# A nanobody against a Desulfosarcina HEPN domain protein

A phenylalanine on one of the target's helices sits among several nanobody side chains, with leucines, a tryptophan and a few charged residues nearby. The target is a HEPN domain-containing protein from Desulfosarcina, possibly just one domain of it. All structures and binding effects here are model predictions, not experimental findings.

Target sequence: MQYCPTCKALLKGNRICKRCRTDVSKALEAAEQAQAHLKLAAEAYTDNRFETMLHHARRAFSLHRTRSSRRLLACAALLQENFELALLTWKASMTVLKEK

Starting nanobody: EVQLVESGGGLVQPGGSLRLSCAASGRTFSLYAVGWFRQAPGKGRELVASIRSSGGSTYYPDSVEGRFTISRDNAKRMVYLQMNSLRAEDTAVYYCAAAWVLGLFNMSFYWGQGTQVTVSS

Predicted complex (target, then binder):
Amino acid sequence: MQYCPTCKALLKGNRICKRCRTDVSKALEAAEQAQAHLKLAAEAYTDNRFETMLHHARRAFSLHRTRSSRRLLACAALLQENFELALLTWKASMTVLKEK
Amino acid sequence: EVQLVESGGGLVQPGGSLRLSCAASGRTFSLYAVGWFRQAPGKGRELVASIRSSGGSTYYPDSVEGRFTISRDNAKRMVYLQMNSLRAEDTAVYYCAAAWVLGLFNMSFYWGQGTQVTVSS
């Protein structure tokens, strides 16, 4: 996690944001747990275990909402034939990109 | 890349039928899952049918189950939506959409331009 979740300042590895003084330790732990779920989803994807992939994609996204976790969730949803979840999640990832 | 063009919309009386077509152009159409969405005035788009790239597995929400049927012909690059027992609440613009997973974090996704269906007595 590069940016403070409260004020968006660069954290530069600090657990307390220098701009707004927010303690981001719990957010850093959640991001680490989300990364672990991304890795497990990737393993499930290579093994064609798409139900397991979707489970981990949902966990990763719930813990840390990033472009990567959102895109992973969309792809896992499509592979599990949840076309509506896939399209809505994918569309949201493109909207965020376009706005920035 | 895939381009999608819908056709077959129109005005129909309640209880009537329409068959929508979605013509796809581009390579690898057989790899795409396809869905039909509709959007009524002032509402968001809702999925009304989807079909796997192979044509075997389909999905319908309860609001259209038993009345709508999706099918595909990969050789002709066509997807169809047969709509029977139409009701006023089926009035909407109907969109064809296609999607395919390219990798762990990437998929291709395309919308058509839409075709109007109006159910009016």

Positions run sequentially along each chain, without antibody numbering. Every edit is in the nanobody, and each variant is made from the current lead and compared with it.

## CDR3 and the surroundings of target F83

What does G to I at position 103 do? This CDR3 glycine only grazes target Y45 and C75. Predicted binding is sharply reduced. Isoleucine merely brushes C75, and nanobody A99 loses its contact with target F83. The loop may need glycine's small size or backbone freedom.

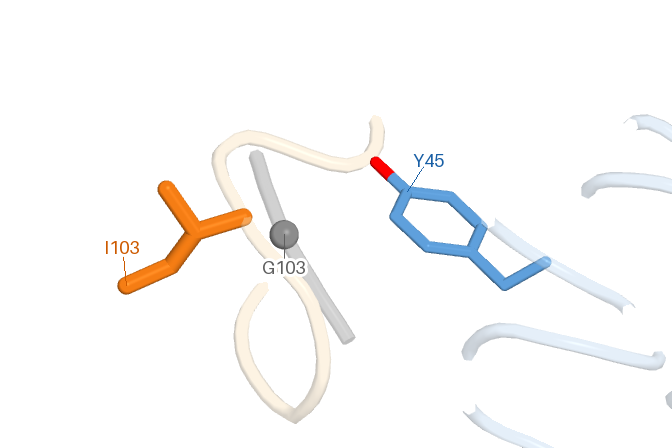
G to I at position 103 near Y45, with the old side chain gray, the new one orange and the target blue. Throughout, dashed lines are the polar contacts of just the one model drawn; the text goes by what most predictions agree on, which may be fewer bonds.

How does A to V at position 97 fare? The alanine, at the base of CDR3, lightly touches target F83 and L87. Predicted binding is essentially unchanged, and the lead stays. Valine just skims F83, so its extra carbons seem to add little.

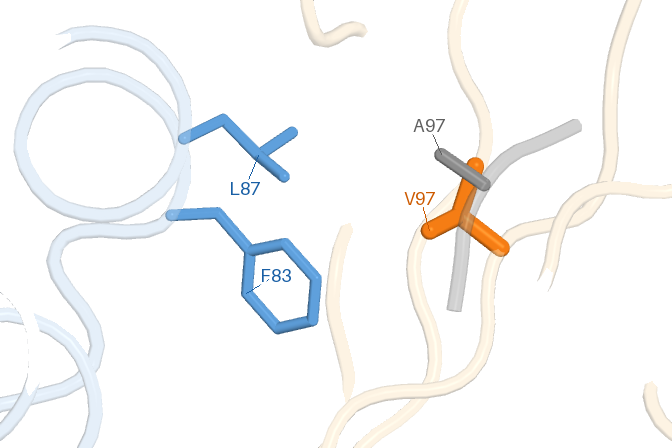
A to V at position 97, with target F83 and L87.

What about A to S at position 33? This CDR1 alanine rests against target F83. The variant outperforms the starting design in silico and becomes the current lead. Serine stays small and rests on the same ring, so the contacts do not explain the gain.

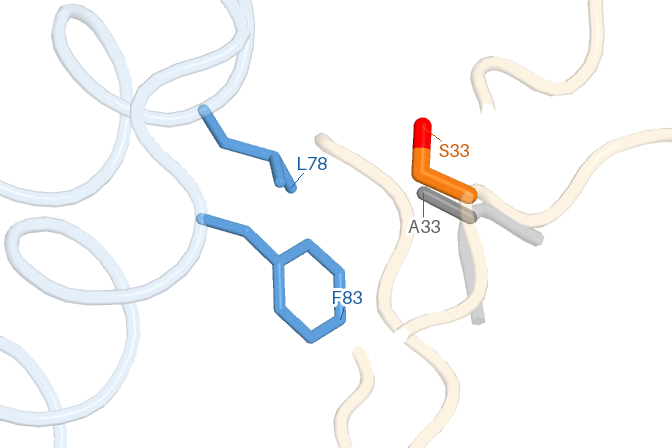
A to S at position 33, with target L78 and F83.

## CDR3 along the target helices

What follows from F to V at position 105? The phenylalanine lies against target S68 and L72 and makes a backbone hydrogen bond to R71. The variant is less likely to bind, by the model. Valine touches R71 and L72 but loses S68 and the hydrogen bond, probably fitting this surface less well than the ring.

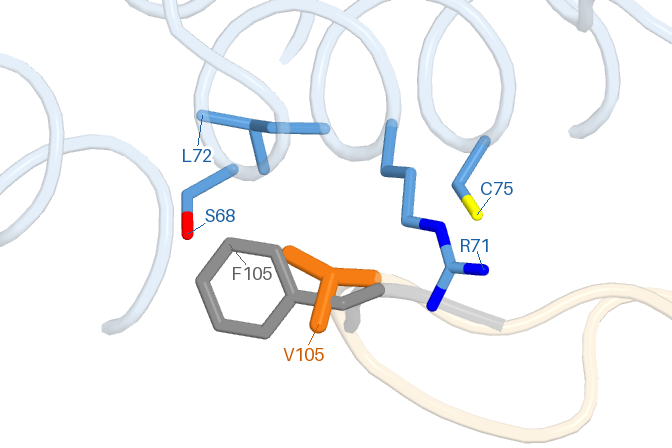
F to V at position 105, with target S68, R71, L72 and C75.

How do G to L at position 103 and F to H at position 109 behave together? The glycine grazes target Y45 and C75, while the phenylalanine leans on L87 and W90. The pair underperforms badly in silico, and the model cannot place the nanobody reliably. Bulk at 103 is a suspect, given the isoleucine result, but polar histidine may also suit its hydrophobic neighbours poorly.

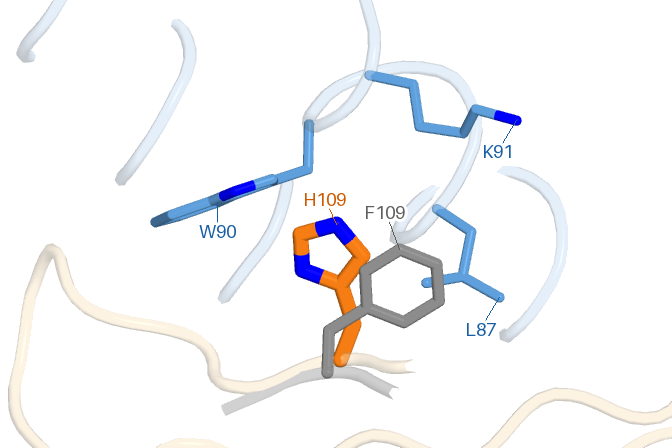
F to H at position 109, with target L87, W90 and K91.

What happens with W to R at position 100? The tryptophan has only a glancing contact with target L78. Predicted binding is improved, and R100 joins S33 in the current lead. Arginine touches L78 just as faintly, leaving the gain unexplained by contacts, though a charged side chain may suit a spot so little engaged with the target.

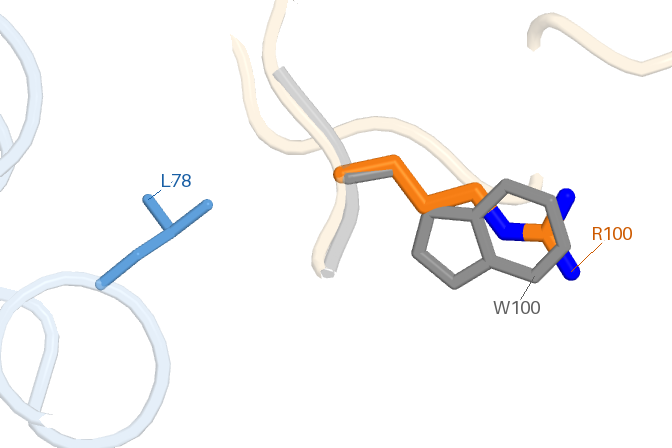
W to R at position 100, with target L78.

## The pocket around target F83

Does S to G at position 50 matter? This CDR2 serine sits against target F83. The variant underperforms in silico. Glycine hardly reaches the ring, and nanobody F37 and A99 lose their contacts with it too, suggesting that serine helps seat F83.

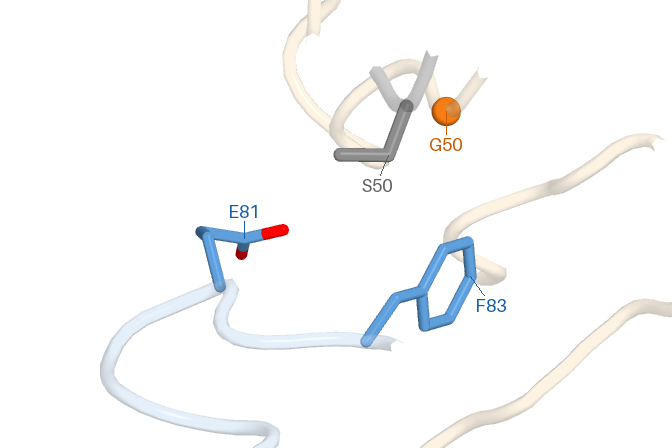
S to G at position 50, with target E81 and F83.

What comes of G to Q at position 35 with A to G at position 99? The CDR1 glycine skims target F83, and the CDR3 alanine contacts L78 and F83. Predicted binding is about level, so neither edit is kept. Q35 now presses on F83, while G99 only grazes L78. Nanobody F109 gains target L78, but S33 loses F83, F37 loses L87 and L47 loses E84. The gains and losses may cancel.

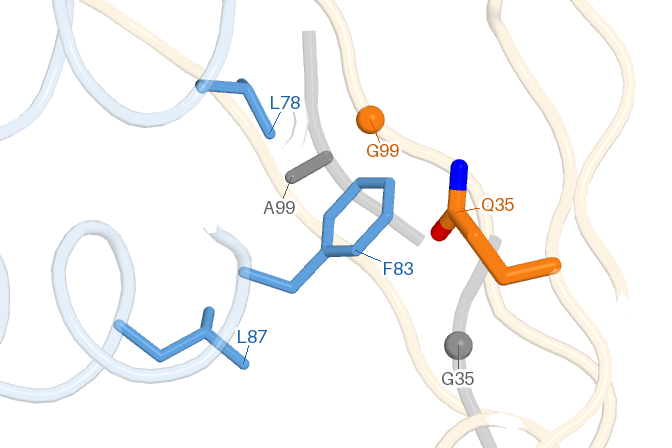
A to G at position 99 and G to Q at position 35, with target L78, F83 and L87.

And V to I at position 34? This CDR1 valine scarcely meets target F83. The model finds binding about equally likely, and the lead stands. Isoleucine is just as marginal, probably because this side chain faces the nanobody's core.

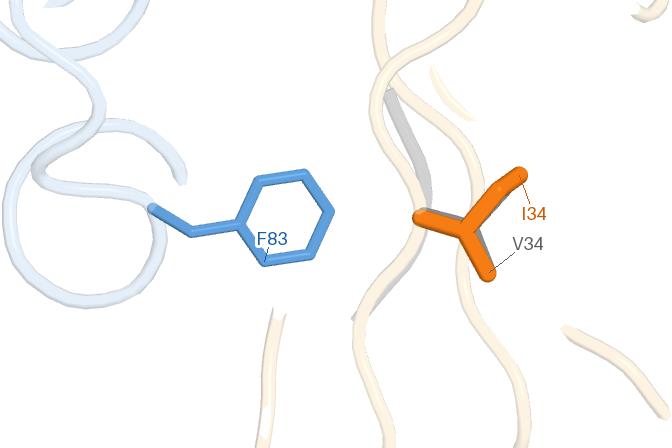
V to I at position 34, with target F83.

## Around target E81, R71 and L87

What is the effect of R to D at position 52 with F to S at position 105? The CDR2 arginine touches target E81 and forms a salt bridge with it; the phenylalanine contacts S68, R71 and L72. Predicted binding is reduced. D52 puts a negative charge beside E81, while S105 keeps the R71 contact and backbone hydrogen bond but gives up S68 and L72. Either repulsion or lost packing could be responsible.

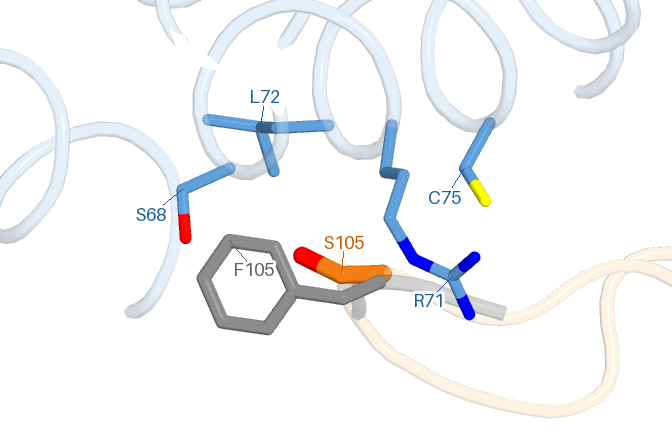
F to S at position 105, with target S68, R71, L72 and C75.

How does G to M at position 35 fare alongside F to W at position 105? The glycine brushes target F83, and the phenylalanine covers S68, R71 and L72. By the model, this variant is less likely to bind. W105 lies on L38, S68 and L72 and retains the backbone hydrogen bond to R71, which also gains one from nanobody N106. M35 reaches F83, but nanobody F37 and A99 lose it. Crowding is plausible, though neither edit is isolated.

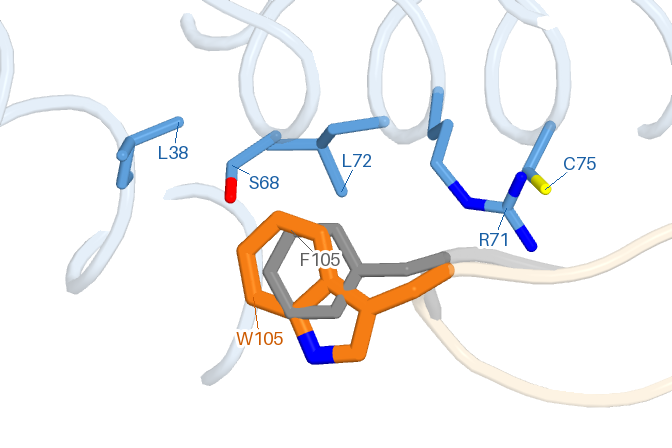
F to W at position 105, with target L38, S68, R71, L72 and C75.

What does F to V at position 109 change? The ring rests on target L87 and W90. Predicted binding is much the same, and the edit is not kept. Valine holds both contacts, and nanobody L47 gains a backbone hydrogen bond to target E84. A smaller hydrophobic side chain appears sufficient.

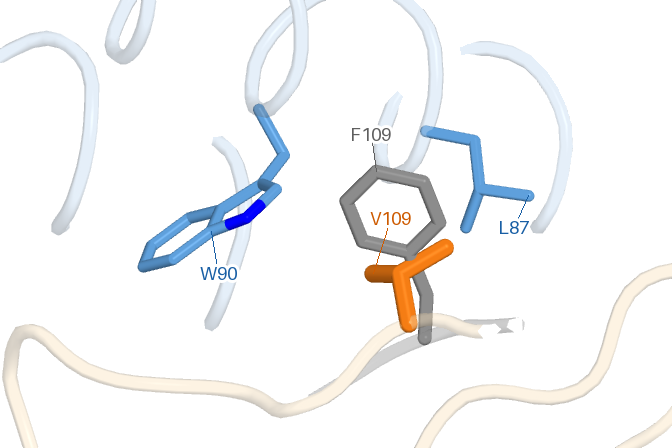
F to V at position 109, with target L87 and W90.

What about G to S at position 35 on its own? The glycine is only just in touch with target F83. The variant underperforms the current lead in silico. Serine meets the ring, but nanobody A99 loses it, as with methionine. Side chains at 35 and 99 may compete for space, which could explain why glutamine is tolerated when 99 is glycine.

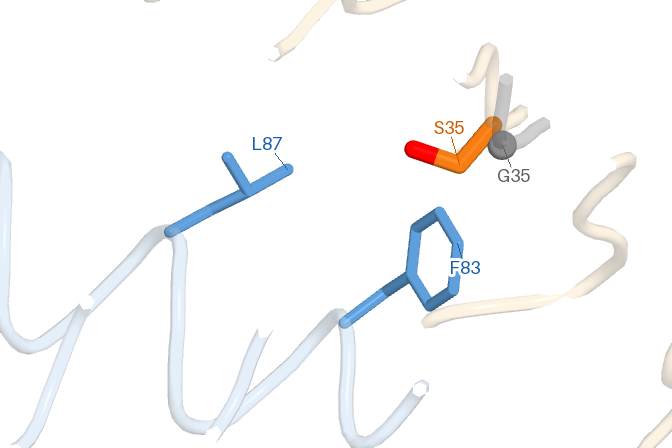
G to S at position 35, with target F83 and L87.

How does R to P at position 52 compare? The arginine lies against target E81 and pairs with its charge. Predicted binding is practically unchanged, so arginine stays. Proline keeps the contact without the salt bridge, which suggests that the charge pair is dispensable.

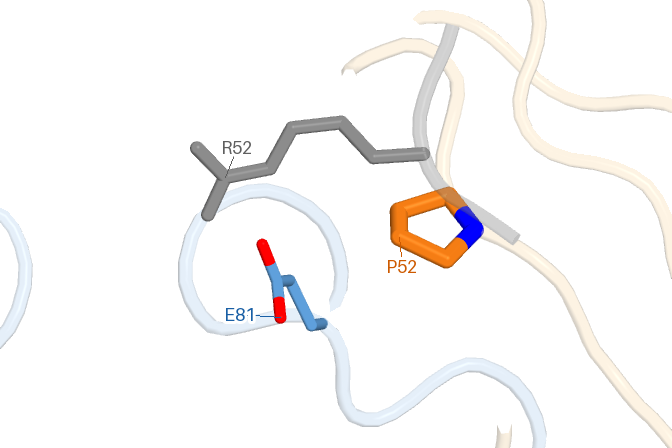
R to P at position 52, with target E81.

## The tip of CDR3

What results from T to D at position 28 with L to P at position 104? The CDR1 threonine has no lasting target contact, while the leucine touches target A42, Y45 and L72. The variant is more likely to bind, by the model, and both edits enter the current lead. D28 also makes no stable contact. P104 keeps A42 and Y45 but leaves L72, and nanobody F105 gains target L38. Proline may steady the loop, but the two contributions cannot be separated.

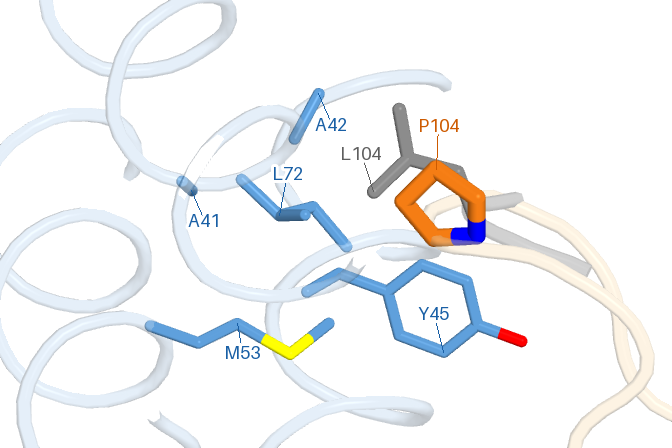
L to P at position 104, with target A41, A42, Y45, M53 and L72.

What does F to W at position 105 do by itself? The phenylalanine now contacts target L38, S68 and L72, with its backbone hydrogen bond to R71. Predicted binding is reduced. Tryptophan keeps that bond and touches A42, S68, R71 and L72, but it misses L38, and nanobody P104 loses A42. The larger ring may crowd its neighbour.

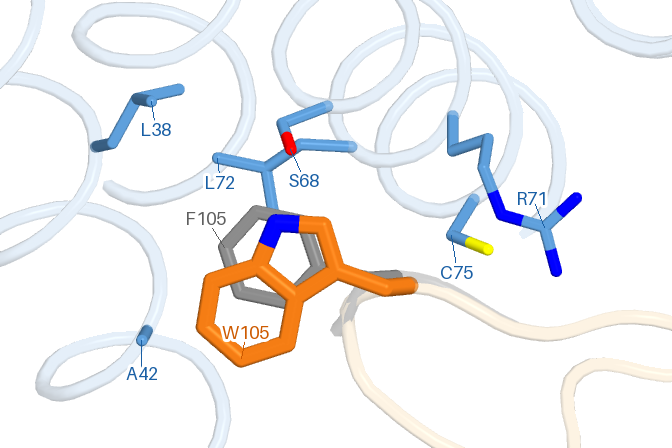
F to W at position 105, with target L38, A42, S68, R71, L72 and C75.

How does G to R at position 103 turn out? The glycine still skims target Y45 and C75. This variant underperforms in silico. Arginine touches both just as lightly, so contacts offer no explanation, but a need for glycine in this turn would fit all three replacements.

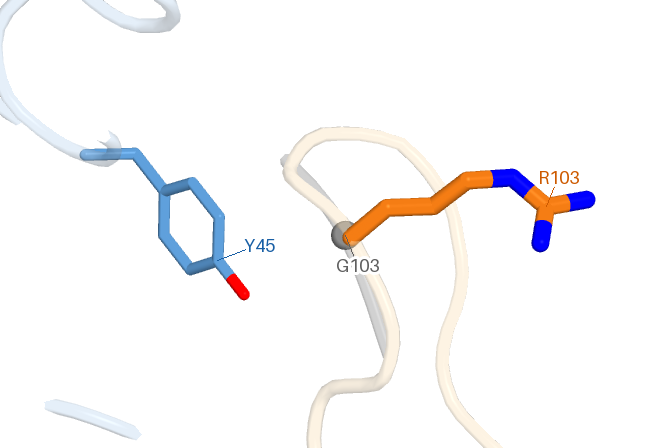
G to R at position 103, with target Y45.

## What the target wants

The best design carries T to D at position 28, A to S at position 33, W to R at position 100 and L to P at position 104. It far outperforms the start in silico, with a confidently modelled interface.

Final nanobody: EVQLVESGGGLVQPGGSLRLSCAASGRDFSLYSVGWFRQAPGKGRELVASIRSSGGSTYYPDSVEGRFTISRDNAKRMVYLQMNSLRAEDTAVYYCAAARVLGPFNMSFYWGQGTQVTVSS

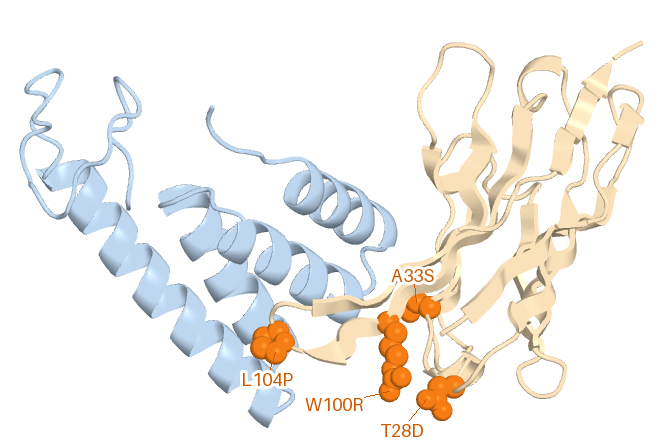
The final complex, with the target pale blue, the nanobody pale orange and the changed side chains as orange spheres.

The predictions favor a pocket for target F83 built from small nanobody residues, S33, S50, A97 and A99, together with framework F37. Along the helices, they favor hydrophobic CDR3 side chains: V101 on target Y45, C75, L78 and L79; M107 on A74, C75, L78 and W90; and phenylalanine or valine at 109 on L87 and W90. Positions 101 and 107 are never edited, so their roles rest on modelled contacts alone.

At the loop tip, the model prefers phenylalanine at 105 to smaller or larger residues, and it favors proline at 104 in company with D28. Arginine beats tryptophan at 100, while arginine and proline serve about equally at 52. The predictions argue against replacing G103, removing the side chain at 50, or adding one at 35 while A99 remains. A negative charge beside target E81 also looks risky, although it is tested only alongside another edit.